User: The target is a fibrinogen C-terminal domain-containing protein from the mussel Mytilus, and the binder is a nanobody.

Target: MRLYFIGNDNLHKILSTQNYKLRIDLEDWNGETRYAEYDTFVVGNENTNYMLTIAGYSGDAGDCMINPPRGSMYQINGMEFTTLDSDNDKHGSINAAVSKHSGWWFKYSTDANLNGKFYTTEQTHNDAIYWQSLHSAEVSLKSVSMKIKPN

Starting nanobody: QVQLVESGGGPVEAGGSLRLSCAASGRTSSIQAMAWFRQAPGKEREFLSVLNWSGTTLSIADSVKGRFTMSRDPAKITVYLQMNGLKPEDTAVYYCAAAYDLLLSPSGILIPVDDWGQGTQVTVSS

Co-folded model of the target and the binder:
Amino acid sequence: MRLYFIGNDNLHKILSTQNYKLRIDLEDWNGETRYAEYDTFVVGNENTNYMLTIAGYSGDAGDCMINPPRGSMYQINGMEFTTLDSDNDKHGSINAAVSKHSGWWFKYSTDANLNGKFYTTEQTHNDAIYWQSLHSAEVSLKSVSMKIKPN
Amino acid sequence: QVQLVESGGGPVEAGGSLRLSCAASGRTSSIQAMAWFRQAPGKEREFLSVLNWSGTTLSIADSVKGRFTMSRDPAKITVYLQMNGLKPEDTAVYYCAAAYDLLLSPSGILIPVDDWGQGTQVTVSS
């Protein structure tokens, strides 16, 4: 039996109860495992449009969230959650940035697309679940997990 | 593994109060959240409340909001469920649960239950 809380309002409430770190574990289709940790992981309330504050990178995956390989237009610290509440119709077409299954803290794009589309084989797609620094490209991962732990 | 032992159940008259306790032992440092559930005869197990290990209540079910309060004793690995204004429909076996991980998913935060207690019976007479 599982519990879950839906939406960024609940994420904000949980993260406000104490300091949490974010742990990300990644596996590619070659069986290589990598991880990233962020000592600060905070999501603001609705008044901030659930603004992300993330800091204190460590790990062996490369820092795709704060210091992404493709530069500052791909970093997500301080970004507001771009969402599902797309007031305009999506184009109906499959633009990965627009048609992704969930929202994310995009500036213009991201080097860490952990809410992207899961592919059952290794593929290069702009809507995939990817961590840019692993393959220097938007290459789908075999698995990803995101956990929060008290800091 | 964490062992969970509930206590404080029993018979109570409608309108009355009970306080349930759940003591955790074993590898309690693994616990990130604790929860209360209940199961009435012939029904599915129902979520009631969950708190994180800092002692903050993260959620409470609408069916018991305003009547039930979850809390934690910081000196012990023990959580409580204070139940006020009890009704015959609150009759159930009440279960304590522990979770080791808080996962992020596209649909929100997922808290998988890792360990269950044996349950304690609450019977509310009219």

Where do they meet?

Reply: The site comprises strands near both ends of the target chain and a helix bearing Leu11, Ile14 and Thr17. The nanobody's CDR3 loop pairs with the strands, while CDR2 rests against the helix. All structures and binding effects here come from computation rather than measurement. Numbering is sequential along each chain, not an antibody scheme.

User: With this design as the baseline, what does glutamine in place of Asp101 in CDR3 do?

Reply: It is predicted to impair binding severely. Asp101 forms salt bridges with the target's Lys147 and Lys149, which neutral glutamine cannot reproduce. That may be why the mutant has no reliable bound structure.

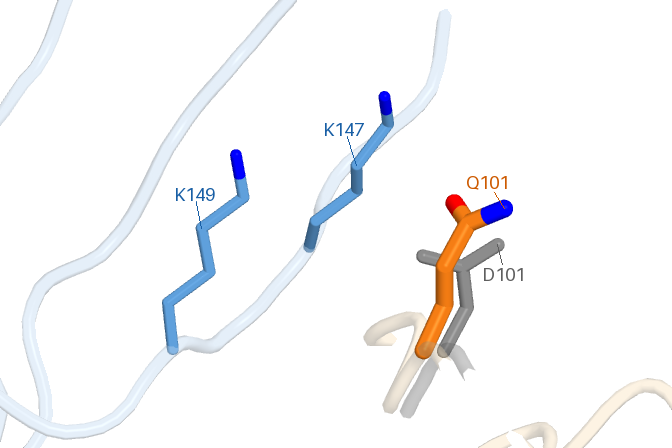
Glutamine in place of Asp101 near target Lys147 and Lys149, with the old side chain gray, the new one orange and target residues blue. The close-ups each come from a single predicted structure, whose polar contacts are dashed; the discussion ignores those that don't recur across predictions.

User: What about lysine in place of Leu104, with aspartate in place of Pro106?

Reply: Expected affinity is greatly reduced. Leu104 nestles against target Phe41, Met146 and Ile148, while Pro106 grazes target Asn115. The mutant cannot be placed with confidence. Burying a charge in that hydrophobic patch is a plausible cause, though either swap could contribute.

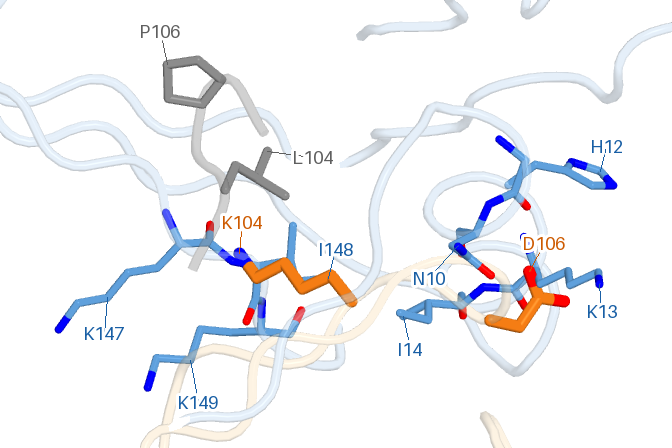
Lysine in place of Leu104 and aspartate in place of Pro106, overlaid on the baseline pose, with target Lys13, Ile14 and Ile148.

User: And serine in place of Asp101?

Reply: This swap is predicted to impair binding badly, leaving no dependable pose. Serine is polar but uncharged, which again suggests that the target's two lysines favor a negative partner.

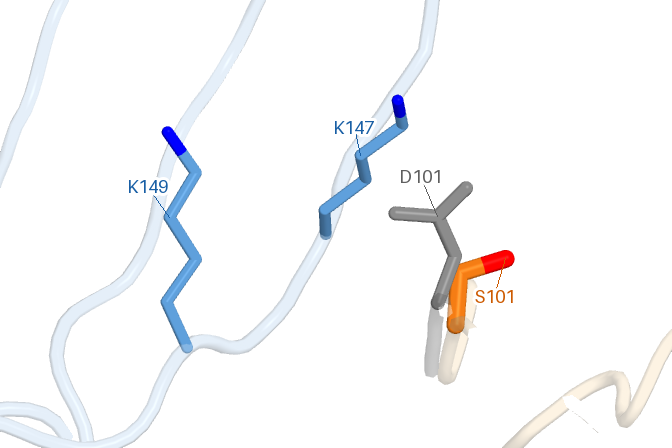
Serine in place of Asp101, beside target Lys147 and Lys149.

User: How does glycine in place of Pro106 fare?

Reply: It is predicted to improve binding, and becomes the baseline. Where proline only brushes target Asn115, glycine's backbone hydrogen-bonds to it. Binder Ser105, Ser107 and Asn52 also gain hydrogen bonds to target Tyr4, Gly7 and Gln18, respectively. Removing proline's rigid ring probably lets the loop settle closer.

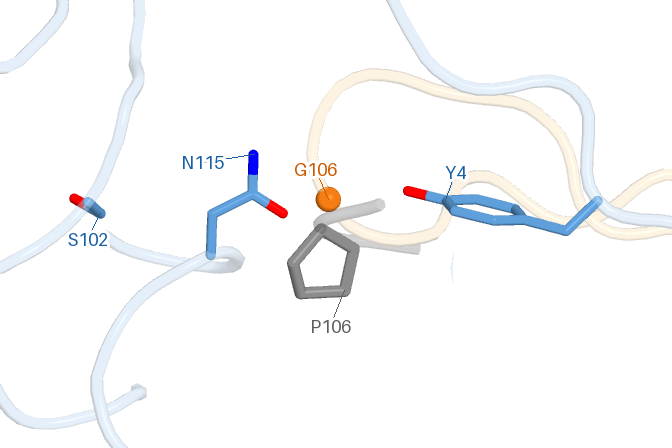
Glycine in place of Pro106, near target Tyr4 and Asn115.

User: What happens with tyrosine in place of Leu104 and leucine in place of Ile111?

Reply: Together they are expected to reduce affinity sharply. In the baseline, Leu104 fills its hydrophobic pocket, while Ile111 pairs with the backbone of target Leu3 and touches target Phe5. No trustworthy complex emerges. Tyrosine may be too large or polar, but the swaps cannot be separated.

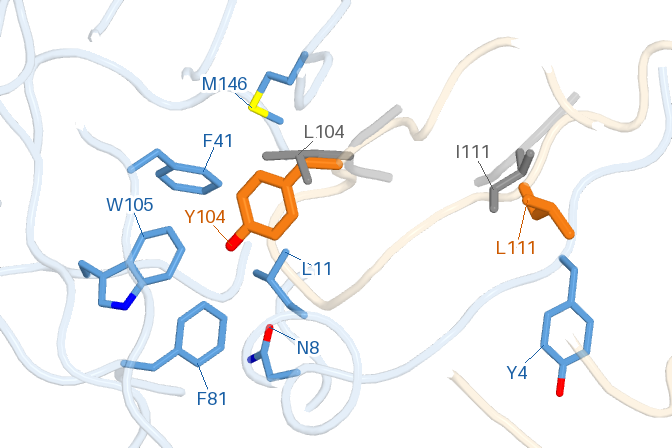
Tyrosine in place of Leu104 and leucine in place of Ile111, with target Tyr4, Phe41 and Met146.

User: And histidine in place of Asn52 in CDR2, plus tryptophan in place of Leu104?

Reply: Predicted binding is impaired. His52 keeps the hydrogen bond to target Tyr20 and reaches Ile14, but gives up asparagine's bonds to Thr17 and Gln18. The new tryptophan stays in the pocket, trading contact with target Leu22 for target Trp105. Crowding, lost hydrogen bonds or both could be responsible.

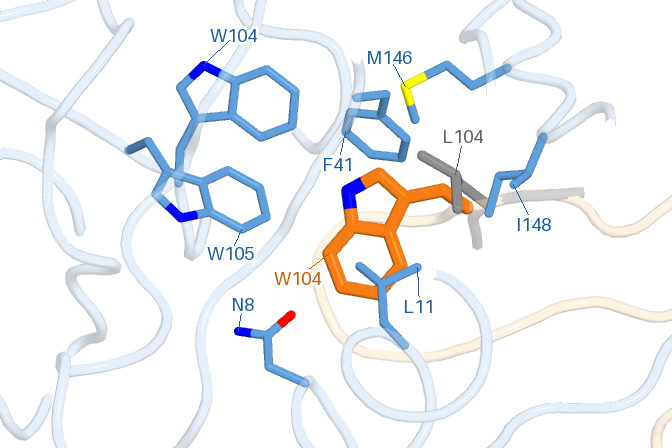
Tryptophan in place of Leu104, among target Phe41, Trp105, Met146 and Ile148.

User: What about asparagine in place of Leu104 and phenylalanine in place of Ile109?

Reply: A large reduction in affinity is expected, with no convincing bound arrangement. Ile109 pairs with the backbone of target Phe5 and leans on the helix at Leu11 and Ile14. A ring may fit poorly there, while asparagine brings a polar amide into Leu104's greasy pocket.

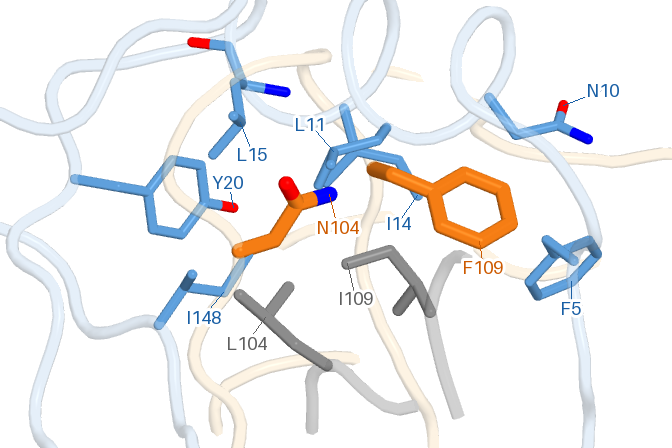
Asparagine in place of Leu104 and phenylalanine in place of Ile109, overlaid on the baseline pose, with target Phe5, Leu11 and Ile14.

User: How about methionine in place of Asn52 and arginine in place of Ser59?

Reply: This pair is expected to enhance affinity, and both swaps join the baseline. Met52 exchanges asparagine's hydrogen bonds for nonpolar contact with target Ile14. Arg59 touches target Phe5 as serine does, and binder Leu58 gains contact with target Phe5 and Asn10. Closer CDR2 packing may explain the gain, though this mutant alone credits neither swap.

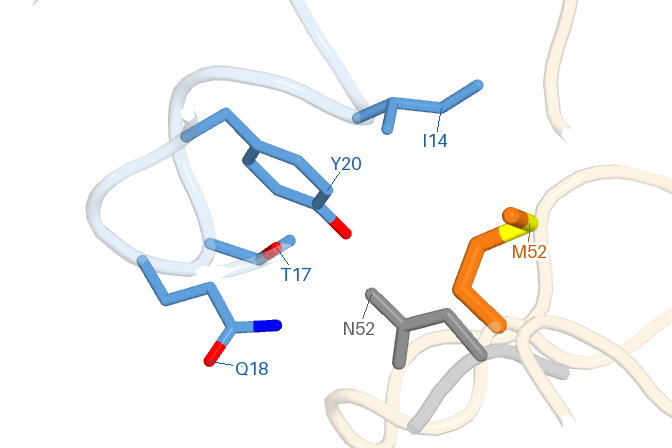
Methionine in place of Asn52, near target Ile14, Thr17, Gln18 and Tyr20.

User: What do tyrosine in place of Val50 and tryptophan in place of Asp101 do?

Reply: They are predicted to impair binding drastically, and the mutant's placement is uncertain. Val50 sits against target Phe5, where tyrosine may lack room, and tryptophan cannot form Asp101's salt bridges.

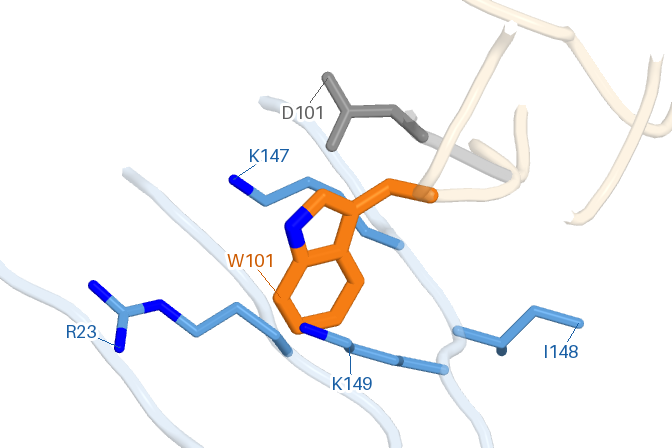
Tryptophan in place of Asp101, near target Arg23, Lys147 and Lys149.

User: And asparagine back in place of Met52?

Reply: The reversal is expected to reduce affinity, so methionine stays. Asn52 regains hydrogen bonds to target Thr17 and Tyr20 but loses the Ile14 contact, and binder Leu58 parts from target Phe5, Asn10 and Lys13. In this background, the packing seems worth more than those bonds.

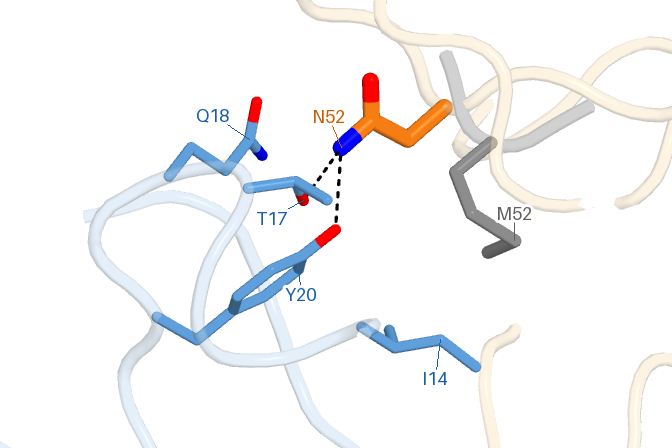
Asparagine in place of Met52, near target Ile14, Thr17 and Tyr20.

User: What about phenylalanine in place of Leu102, with isoleucine in place of Ser107?

Reply: Predicted binding is essentially unchanged, and the baseline stands. Phe102 keeps the backbone bond to target Ile148 and adds contact with Ile14. Ile107 keeps the bond to target Gly7, exchanging one to Asn8 for one to Tyr4. Losses elsewhere, including binder Ser54's bond to target Thr17, may offset the gains.

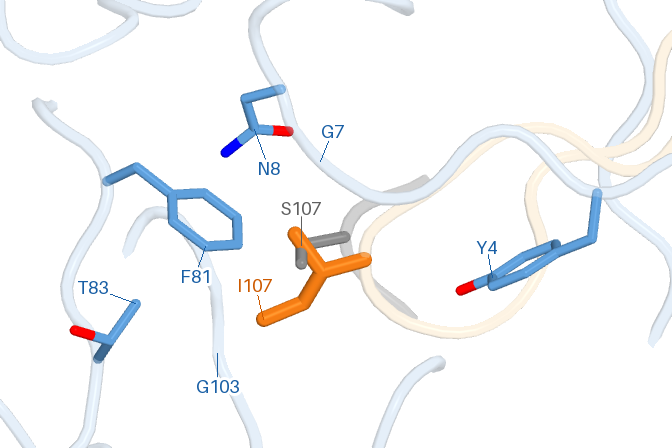
Isoleucine in place of Ser107, near target Tyr4, Gly7, Asn8 and Phe81.

User: And phenylalanine in place of Leu104, with arginine in place of Ser105?

Reply: These swaps are predicted to impair binding. Arg105 preserves serine's backbone bond to target Tyr4. The phenylalanine loses leucine's contact with target Phe41 and meets the target's Trp104 and Trp105. Its ring may suit the pocket less well, although arginine could also carry a cost.

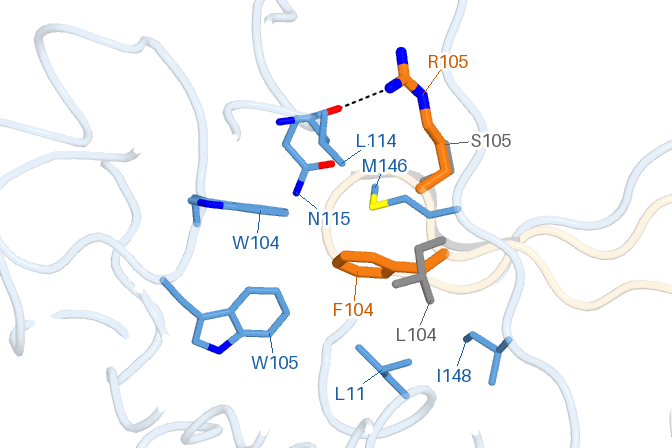
Phenylalanine in place of Leu104 and arginine in place of Ser105, with target Leu11, Trp104, Trp105 and Met146.

User: How do valine in place of Leu58 and glycine in place of Leu102 fare?

Reply: Affinity is expected to be much reduced, and no pose is well supported. Leu58 lies across target Phe5, Asn10, Lys13 and Ile14, while Leu102 touches target Ile148 and pairs with its backbone. Both swaps remove hydrophobic surface, and glycine may also loosen that pairing.

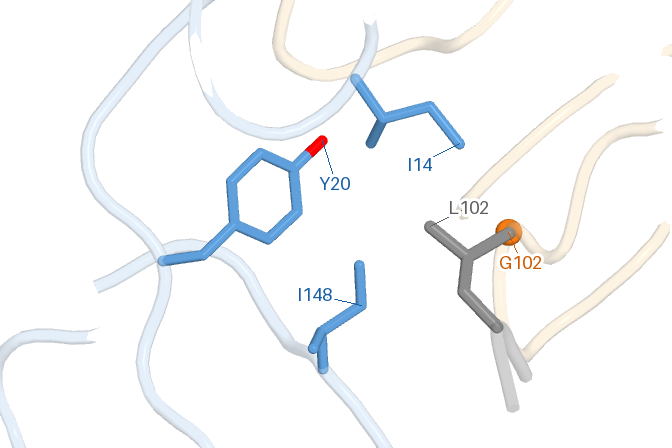
Glycine in place of Leu102, overlaid on the baseline pose, with target Ile14, Tyr20 and Ile148.

User: What about arginine in place of both Ser107 and Gly108?

Reply: Binding is predicted to be impaired. Arg107 holds on to target Gly7 and Phe81 but loses the bond to Asn8. Arg108, like glycine, only skims the target, and binder Ser105 loses its bond to target Tyr4. Two bulky, positive neighbors may distort this turn.

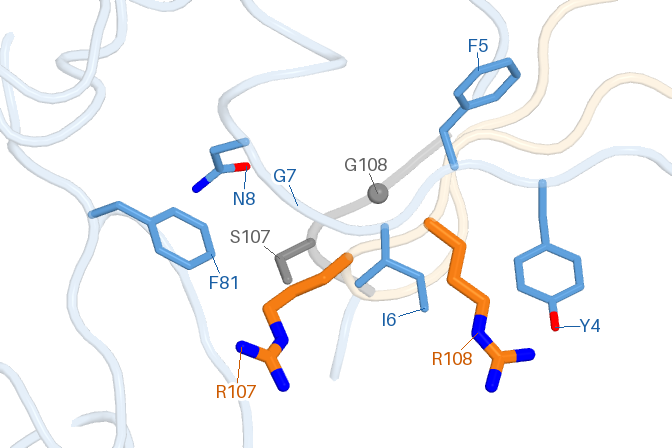
Arginine in place of Ser107 and Gly108, with target Tyr4, Gly7, Asn8 and Phe81.

User: And isoleucine in place of Leu104, with asparagine in place of Ser107?

Reply: Expected affinity stays about level, so neither is kept. Ile104 reproduces leucine's contacts with target Leu11, Phe41, Met146 and Ile148, and Asn107 retains the backbone bonds to target Gly7 and Asn8. The pocket apparently accepts another aliphatic side chain of equal size.

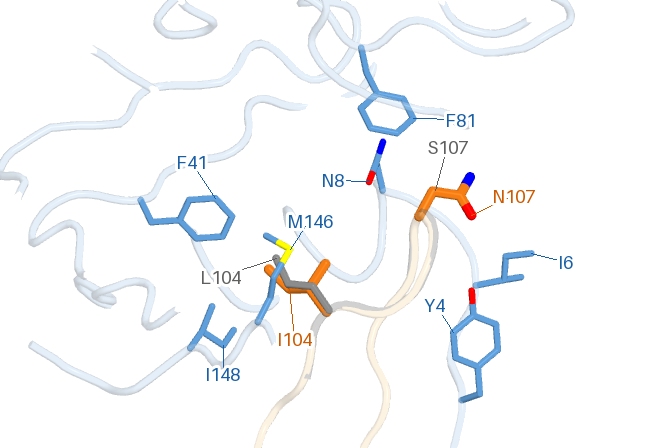
Isoleucine in place of Leu104 and asparagine in place of Ser107, with target Asn8, Phe41, Phe81 and Met146.

User: What happens with asparagine in place of Met52 and valine in place of Leu110?

Reply: The combination is predicted to improve binding, and becomes the baseline. Asn52 again trades target Ile14 for bonds to Thr17 and Tyr20, while binder Arg59 gains a hydrogen bond to target Tyr4's backbone. Since asparagine alone is unfavorable, valine appears to make the difference. It touches target Arg2 and Tyr4 just as leucine does, so its own contacts do not explain why.

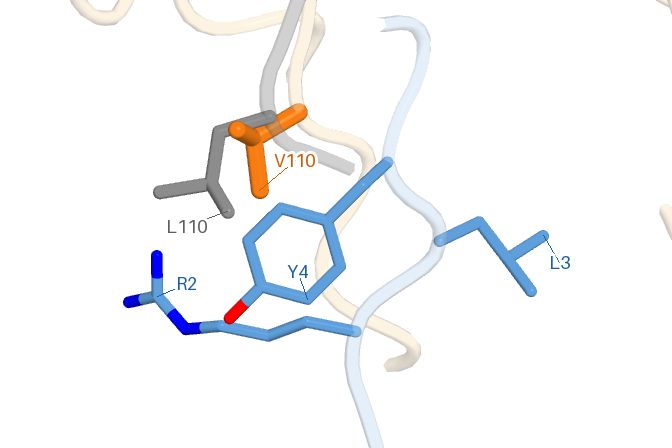
Valine in place of Leu110, beside target Arg2, Leu3 and Tyr4.

User: Which design is best overall?

Reply: That mutant, whose predicted binding is greatly improved over the start. It carries arginine in place of Ser59, glycine in place of Pro106 and valine in place of Leu110.

Its sequence: QVQLVESGGGPVEAGGSLRLSCAASGRTSSIQAMAWFRQAPGKEREFLSVLNWSGTTLRIADSVKGRFTMSRDPAKITVYLQMNGLKPEDTAVYYCAAAYDLLLSGSGIVIPVDDWGQGTQVTVSS

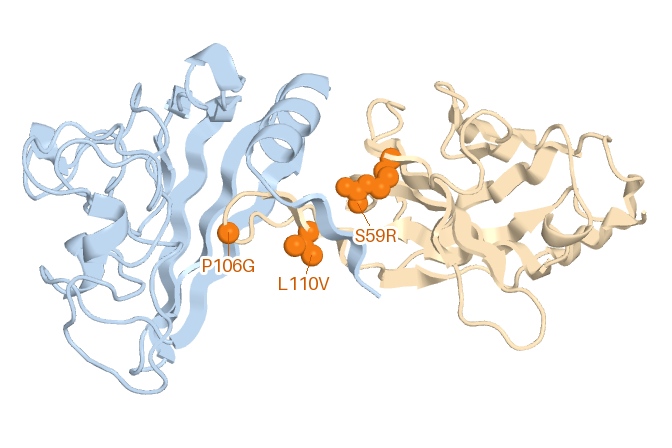
The final complex, with the target pale blue, the binder pale orange and its changed residues Arg59, Gly106 and Val110 as orange spheres.

User: What does this target want from a binder?

Reply: The predictions favor a CDR3 that pairs backbone to backbone with both ends of the target: binder positions 102 and 104 with target Ile148 and Met146, and 109 and 111 with target Phe5 and Leu3. All four carry hydrophobic side chains. Position 104 appears to prefer leucine or isoleucine, 101 aspartate beside the target's lysines, 106 flexible glycine and 110 compact valine.

In CDR2, Val50, Leu58 and Arg59 cover target Phe5. Methionine is favored at binder position 52 alongside Leu110, though the best design pairs asparagine with Val110.

The predictions argue against removing the charge at 101. With less certainty, because those swaps come in pairs, they also disfavor aromatic, polar or charged residues at 104, shrinking Leu58 and Leu102 together, and adjacent arginines at 107 and 108.